The starting design was a nanobody, modelled against a helix-hairpin-helix motif domain-containing DNA polymerase protein from Eubacteriales, with all three CDRs and part of its framework at the interface.

The nanobody began as: EVQLVESGGGLVQAGGSLRLSCVASGINVSRHPMAWYRQPPGNERDWVATIIAKKTNYADSVKGRFTVSRDNAKNTLYLQMNSLEPEDTATYYCWDYYSRIWGQGTLVTVSS

The target sequence was: MFPKAHAVAYVMMAWRIAWYKVFYPLEYYCAFFSIRASSFNYDTMCFGKETLENHMKNITMKPKDMQTGRESDTLKDMRIVQEMYARGFEFLPIDLKIAQDVNFQIIDGKIMPALSTIEGLGDKAATAILLATKDGAFLSKDDFKQRTKTSQTVIDKLSEYGILGDIPQSNQLSFI

Predicted structure:
Amino acid sequence: MFPKAHAVAYVMMAWRIAWYKVFYPLEYYCAFFSIRASSFNYDTMCFGKETLENHMKNITMKPKDMQTGRESDTLKDMRIVQEMYARGFEFLPIDLKIAQDVNFQIIDGKIMPALSTIEGLGDKAATAILLATKDGAFLSKDDFKQRTKTSQTVIDKLSEYGILGDIPQSNQLSFI
Amino acid sequence: EVQLVESGGGLVQAGGSLRLSCVASGINVSRHPMAWYRQPPGNERDWVATIIAKKTNYADSVKGRFTVSRDNAKNTLYLQMNSLEPEDTATYYCWDYYSRIWGQGTLVTVSS
Repeated sequence: MFPKAHAVAYVMMAWRIAWYKVFYPLEYYCAFFSIRASSFNYDTMCFGKETLENHMKNITMKPKDMQTGRESDTLKDMRIVQEMYARGFEFLPIDLKIAQDVNFQIIDGKIMPALSTIEGLGDKAATAILLATKDGAFLSKDDFKQRTKTSQTVIDKLSEYGILGDIPQSNQLSFI
Repeated sequence: EVQLVESGGGLVQAGGSLRLSCVASGINVSRHPMAWYRQPPGNERDWVATIIAKKTNYADSVKGRFTVSRDNAKNTLYLQMNSLEPEDTATYYCWDYYSRIWGQGTLVTVSS
């Protein structure tokens, strides 16, 4: 066993992570959320420090043996987001014209979350939305549903999060 | 252009109730994550409540006394404030997370 060699490797890795975290903080968080975060949720994590911390408290008020594995994983990711907020960094709202399916992006000094961070929207569905967006703007919620094949539950979430903007339910005009 | 206009503030005795309104234009209240904040005189803004989709969250200091609701037909966010205390004296603001717009605020003064 060569414990000195393992300790040197750990110190060198820790120095590189700390260096990136200090000098390229947005890149660090963006990469972590895209690659390492396993339980990132748009609605609990991206609407400010106070909303995040309220959700964290709902988990941490339970004894540890009463927390689910999913809650424990989500809490790990939430702590990284909490650190990001404490350093003065922010998320942007998801913009369908810009957002990617599974990767977070840095835009104007802020982080735009991936489409796949929306609960109930898996990676395949996020990719379908991305591809449909390239074919042109969505005229209505019905147009969105037809072109993306997403469930009504997910469409309602997207609308309630402001991601669909103020598009009408259907393409037809009403003159009443 | 997004505008948020708060109203319904005023002077009220401790133990009383008020309902604040935040009338929105340029956004659809039912389609935006929104919040209420308050700024006590001489202090920083404090979070009061958030509504995201149909889920509401409240600061501990107001939980059980304050209720957030929406009226989609009037494009209005409400804050029902019951059992008011002097510590609730503040200017109350609504906030739209998507457009990142504050309202102008409405003053609530709670006398003992």

Every structure and binding outcome described here was computed, and none was measured. Numbering runs sequentially along each chain, with no antibody scheme, and residues belong to the binder unless marked as the target's.

At the centre, P33 and I52 rested against target F47 and Y161. Y97 also lay against target F47 and hydrogen-bonded to its backbone, while Y98 covered target P93 and G162. R31 made hydrogen bonds to the backbone of target G162, G165 and I167. Along a target helix, Y37 bonded to E50, and W47 leaned on that glutamate and target N54. Salt bridges joined D60 to target K57 and R100 to target E90. This was the first working design, the best so far, on which each variant was built and against which it was compared.

We began with S30F/P33E/Y97F, which was predicted to bind far worse. The variant could not be placed reliably, so only the old contacts offered clues. S30 had merely grazed target E160, but P33E put a charge where proline had met two aromatic rings, and Y97F removed the hydroxyl available for bonding to the target backbone. Either could have been costly.

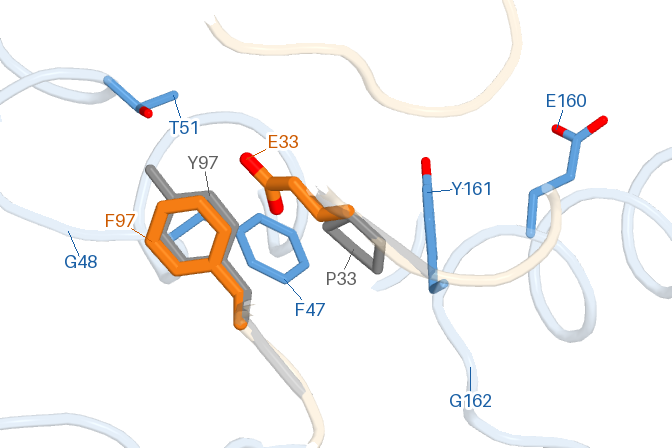
Y97F and P33E are laid onto the earlier pose near target F47 and Y161, with old side chains gray, new ones orange and target residues blue. Each close-up shows one of several predicted models, with close polar atoms joined by dashes; a bond that most other predictions lack is treated as absent in the text.

Y97W, on its own, left predicted binding about the same. Tryptophan traded the backbone hydrogen bond at target F47 for one at target C46, and spread across target C46, F47, L92 and P93. Elsewhere, R31 gained a salt bridge to target D166, while N57 lost its packing against target N54. The site apparently accepted another aromatic hydrogen-bond donor, but the extra coverage brought no net benefit, and tyrosine stayed.

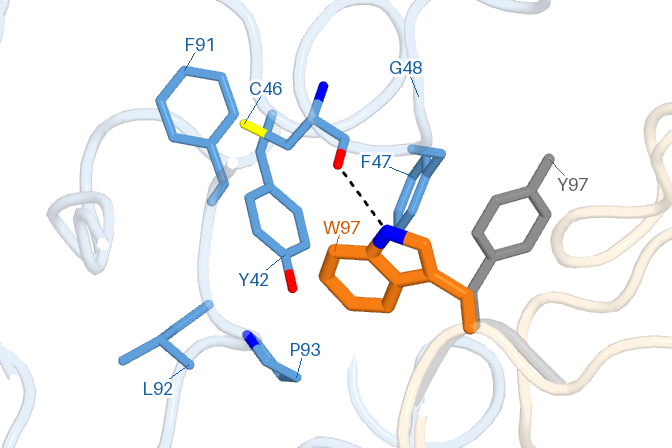
Y97W is shown with target C46, F47, L92 and P93.

With Y97R, the modelled interface deteriorated sharply, and no dependable binding arrangement emerged. Arginine can donate hydrogen bonds too, but it is flexible and charged. Taken with the tryptophan result, this suggested that the surface around target F47 needed a broad, neutral ring.

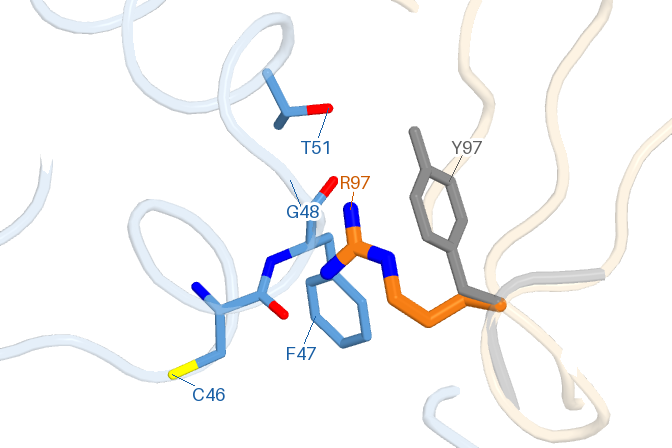
Y97R is overlaid on the earlier pose beside target C46, F47 and G48.

Next came I27N/I52S/N57Y, expected to be a much weaker binder. I27 had only brushed target D166, whereas I52 had sat against target F47 and Y161, and N57 had hydrogen-bonded to target N54. Shrinking I52 to a polar serine plausibly stripped cover from the aromatic pair, though with the position of the binder uncertain, no single edit could be blamed.

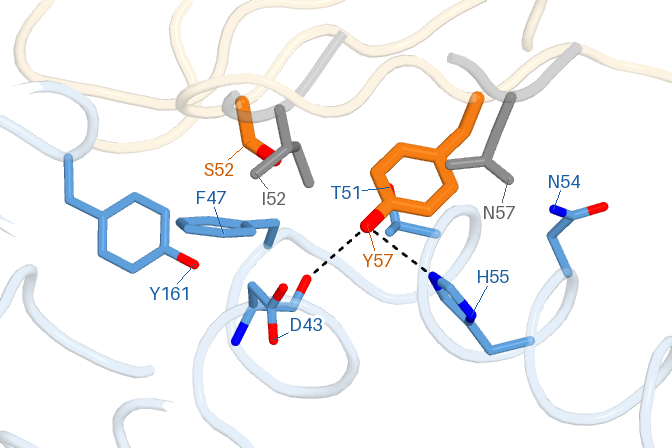
N57Y and I52S appear with target F47, N54, H55 and Y161.

G26R/Y97T/Y98R was predicted to impair binding severely and yielded no trustworthy complex. G26 had been peripheral, just reaching target D166. The other edits removed both CDR3 rings, one from target F47 and the other from target P93 and G162. A short threonine and a charged arginine were probably poor substitutes on these largely nonpolar surfaces.

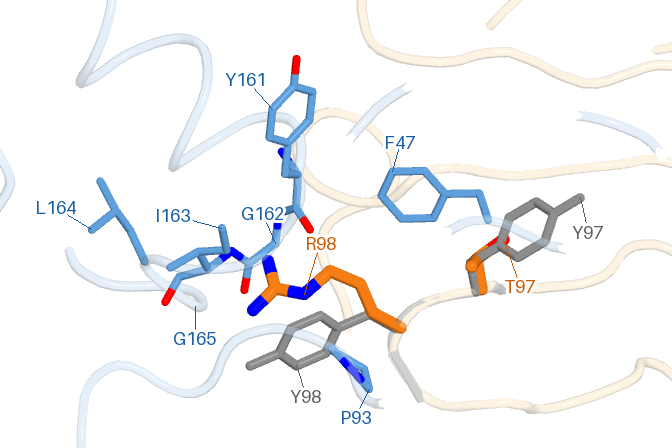
Y98R and Y97T are superimposed on the earlier pose near target F47, P93 and G162.

For N57F/Y98F/R100N, the prediction was much worse binding, without a settled pose. A ring remained at position 98, but phenylalanine could not reproduce the side-chain hydrogen bonding of N57 toward target N54, and neutral asparagine could not replace the salt bridge from R100 to target E90. Those losses may have added up, although the tyrosine hydroxyl could also have mattered.

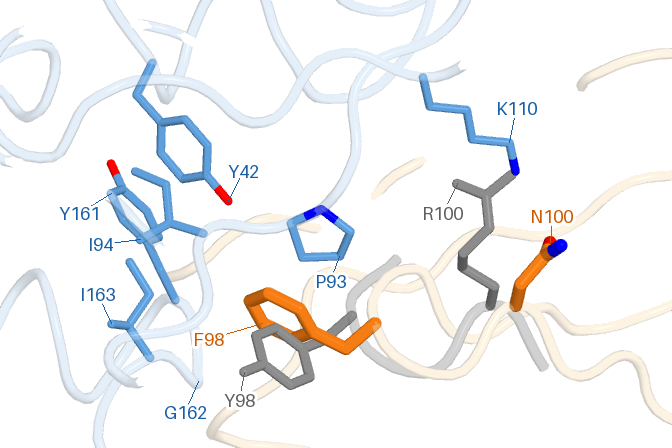
Y98F and R100N are drawn with target P93, I94, K110 and G162.

G26R/N28D/R31H was expected to be a weaker binder, and its placement was also doubtful. G26 and N28 had made only glancing contact with target D166. R31 had more to lose, and the shorter, mostly neutral histidine seemed unlikely to reach the same backbone groups at target G165 and I167.

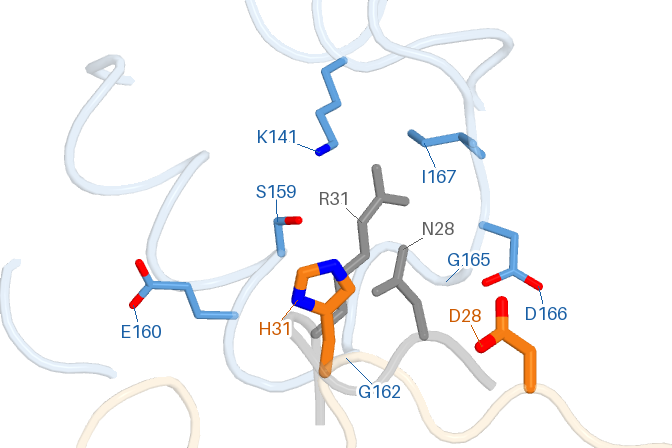
R31H and N28D are shown near target G165, D166 and I167.

The modelled interface deteriorated greatly with P33R/N57D/Y58A, leaving no credible arrangement to inspect. Y58 had scarcely met target N54, and N57D gave up the amide donor beside that same residue. P33R put a long, charged chain where a compact ring had fitted against target F47 and Y161, a likely mismatch that this combination could not isolate.

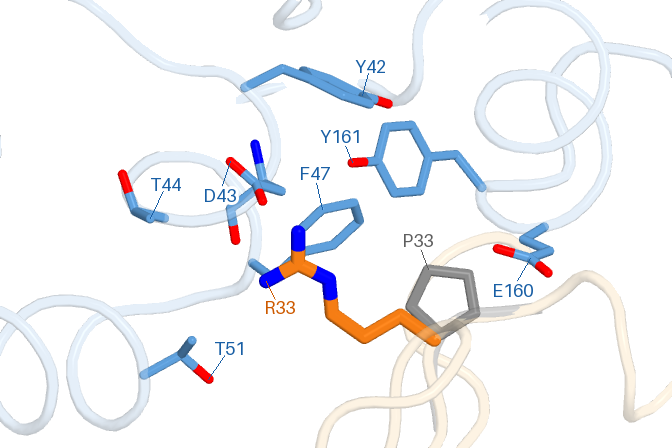
P33R is laid over the earlier pose beside target F47, E160 and Y161.

R31G/A53Y/R100K was predicted to bind far worse, and again the binder could not be located with confidence. Glycine removed the whole side chain that had reached toward the target loop around G165. Tyrosine added bulk where little A53 had touched target E160, and lysine kept the charge facing target E90 but changed its geometry. Any of these might have contributed.

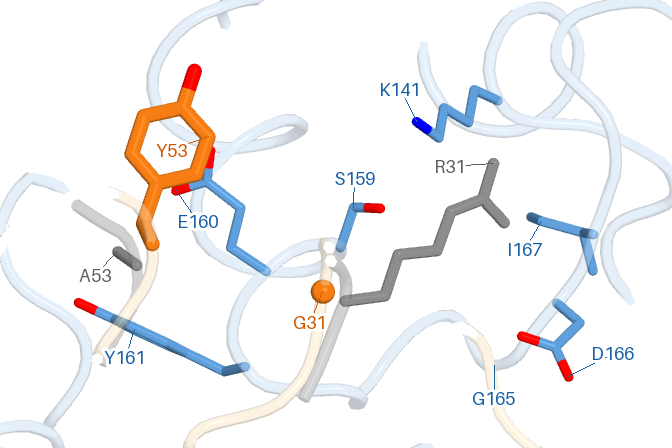
R31G and A53Y are placed on the earlier pose near target E160, G165 and I167.

Then T50D/N57S/Y98K was predicted to impair binding heavily. T50 had lightly touched target T51, and serine shortened the residue that had bonded to target N54. Lysine replaced the ring over target P93 and G162. No reliable pose was available, but new charges at the interface may have been costly to shield from water.

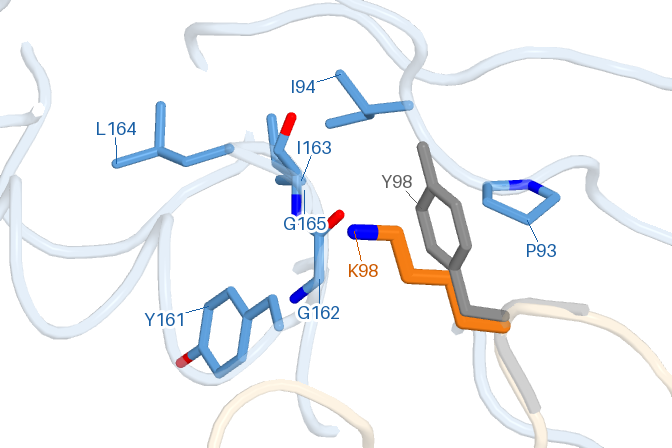
Y98K is overlaid on the earlier pose with target P93, I94 and G162.

The single edit R31Q was expected to make a far weaker binder, with no convincing placement. Glutamine can still donate hydrogen bonds, and it removed a potentially repulsive charge near target K141. Evidently that was not enough. Arginine's length and charged, multi-donor tip probably suited the backbone carbonyls of this target loop, as the histidine and glycine variants had also suggested.

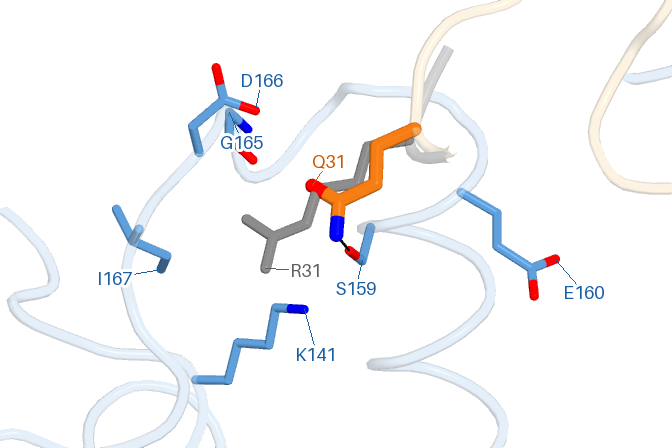
R31Q is shown among target K141, G165, D166 and I167.

With H32R/A53G/N57H, the modelled interface improved. H32 had only skimmed target E160 and G162, whereas R32 formed a salt bridge to target D166. G53 eased away from target E160, and H57 lay against target H55 where N57 had engaged target N54. R31 gained a hydrogen bond to the backbone of target D166, while Y97 moved its backbone bond from target F47 to C46 and picked up contact with target P93. The new charge pair was an attractive explanation, but the edits were never separated. All three entered the working design.

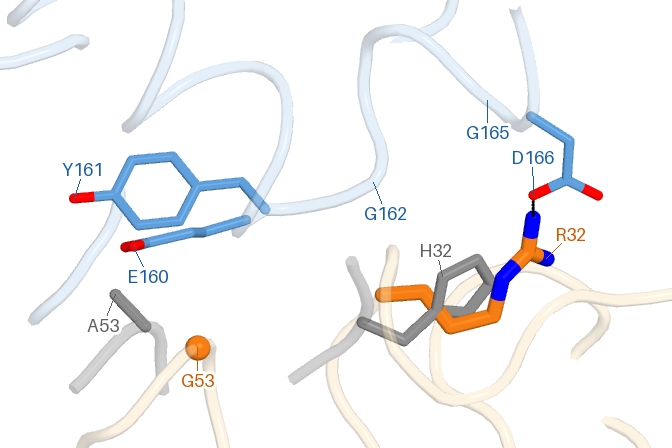
H32R and A53G are drawn with target E160, G162 and D166.

On that background, N28D/K55R/S99N was predicted to bind better. K55 had lacked a steady partner, but R55 made a salt bridge to target D43, perhaps helped by its broader charged head. Position 99 had no lasting contact before or after, and D28 brought a negative charge near target D166, which would not obviously help. Y37 showed its hydrogen bond to target E50, Y97 returned its bond to the target F47 backbone and left target P93, and R31 lost its recent bond to target D166. These edits were carried forward together, their individual shares unknown.

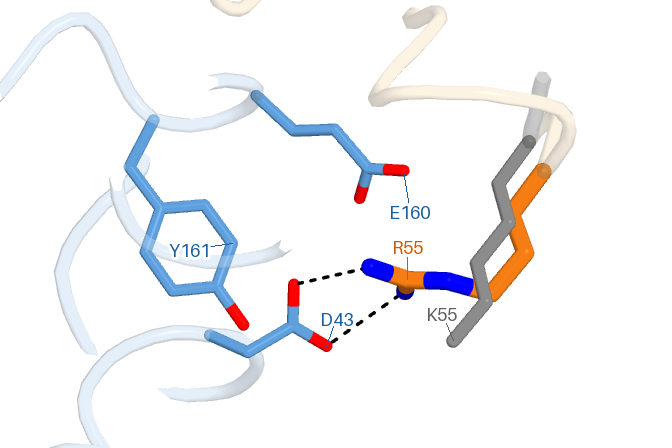
K55R appears with target D43, E160 and Y161.

P33L alone made the modelled interface deteriorate markedly. Leucine kept contact with target F47 and formed a main-chain hydrogen bond with target E160, but lost target Y161. R31 gave up both its main-chain bond to target G162 and its packing against target D166, and D28 drew away from that aspartate. New contacts from I52 to target E160, and from Y97 to target Y42 and P93, did not compensate. Since glutamate and arginine had also appeared here in poorly rated variants, proline's compact, rigid shape probably helped hold CDR1 in register.

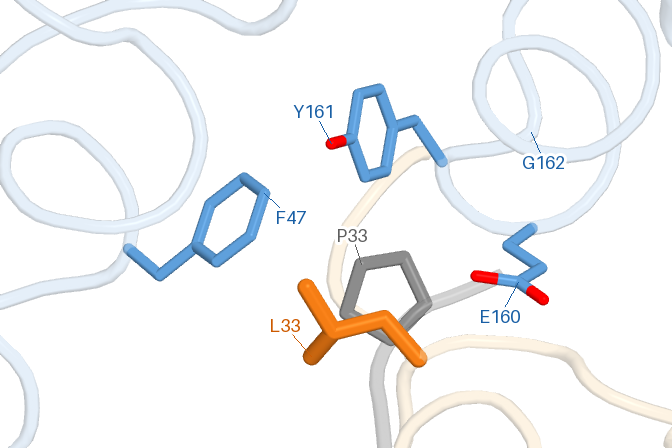
P33L is shown beside target F47, E160, Y161 and G162.

I27F, another single edit, was predicted to improve binding and joined the working design. Like isoleucine, phenylalanine only grazed target D166, and the one new contact lay elsewhere, a hydrogen bond from T50 to target T51. The larger side chain may have adjusted how CDR1 sat, but the contacts did not really explain the gain.

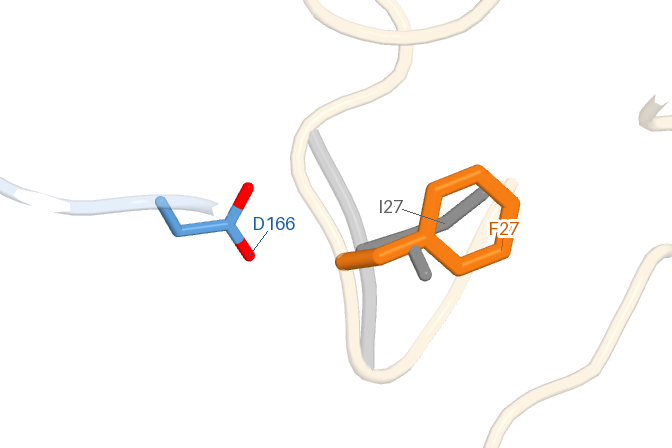
I27F is drawn with target D166.

F27R/R31N/R100Y was expected to be a much weaker binder and could not be positioned reliably. It removed the newly adopted phenylalanine, shortened the arginine that had lain along target D166 and bonded to the I167 backbone, and abolished the salt bridge to target E90. Relieving like-charge encounters with target K141 and K110 apparently could not make up for that.

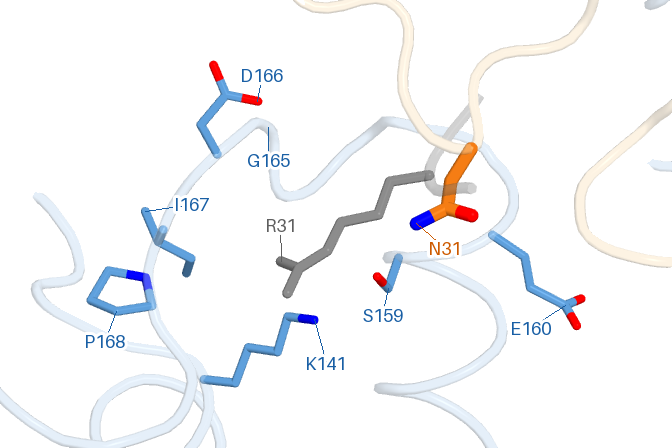
R31N is shown near target K141, D166 and I167.

The best design overall therefore carried I27F/N28D/H32R/A53G/K55R/N57H/S99N. It was predicted to bind far better than the starting nanobody, with a confidently modelled interface.

Its sequence was: EVQLVESGGGLVQAGGSLRLSCVASGFDVSRRPMAWYRQPPGNERDWVATIIGKRTHYADSVKGRFTVSRDNAKNTLYLQMNSLEPEDTATYYCWDYYNRIWGQGTLVTVSS

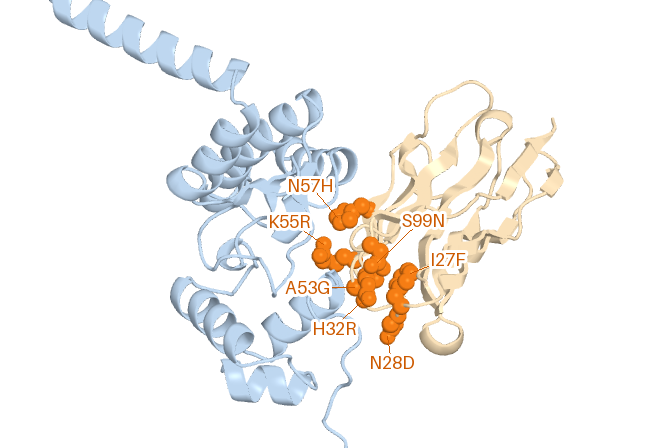
The whole final complex shows the target in pale blue, the binder in pale orange and the side chains that differ from the start as orange spheres.

So what did this target want from a binder? The predictions favored a preserved nonpolar centre, with compact P33 and hydrophobic I52 against target F47 and Y161, and an aromatic hydrogen-bond donor, tyrosine or tryptophan, at 97. They favored arginine at 31, reading the backbone of the target loop, and phenylalanine over isoleucine at 27. Single edits supported the choices at 27, 31, 33 and 97.

The remaining preferences rested on combined edits or modelled contacts. Y98 covered target P93, G162 and I163, H57 met target N54 and H55, and Y37, W47 and T50 lined the same helix. Around them, complementary charges paired R32 with target D166, R55 with target D43, R100 with target E90 and D60 with target K57. The predictions argued against putting charge into the aromatic centre, enlarging P33 or shortening R31. They favored leaving those anchors in place and seeking new partners from the lightly engaged positions around the rim.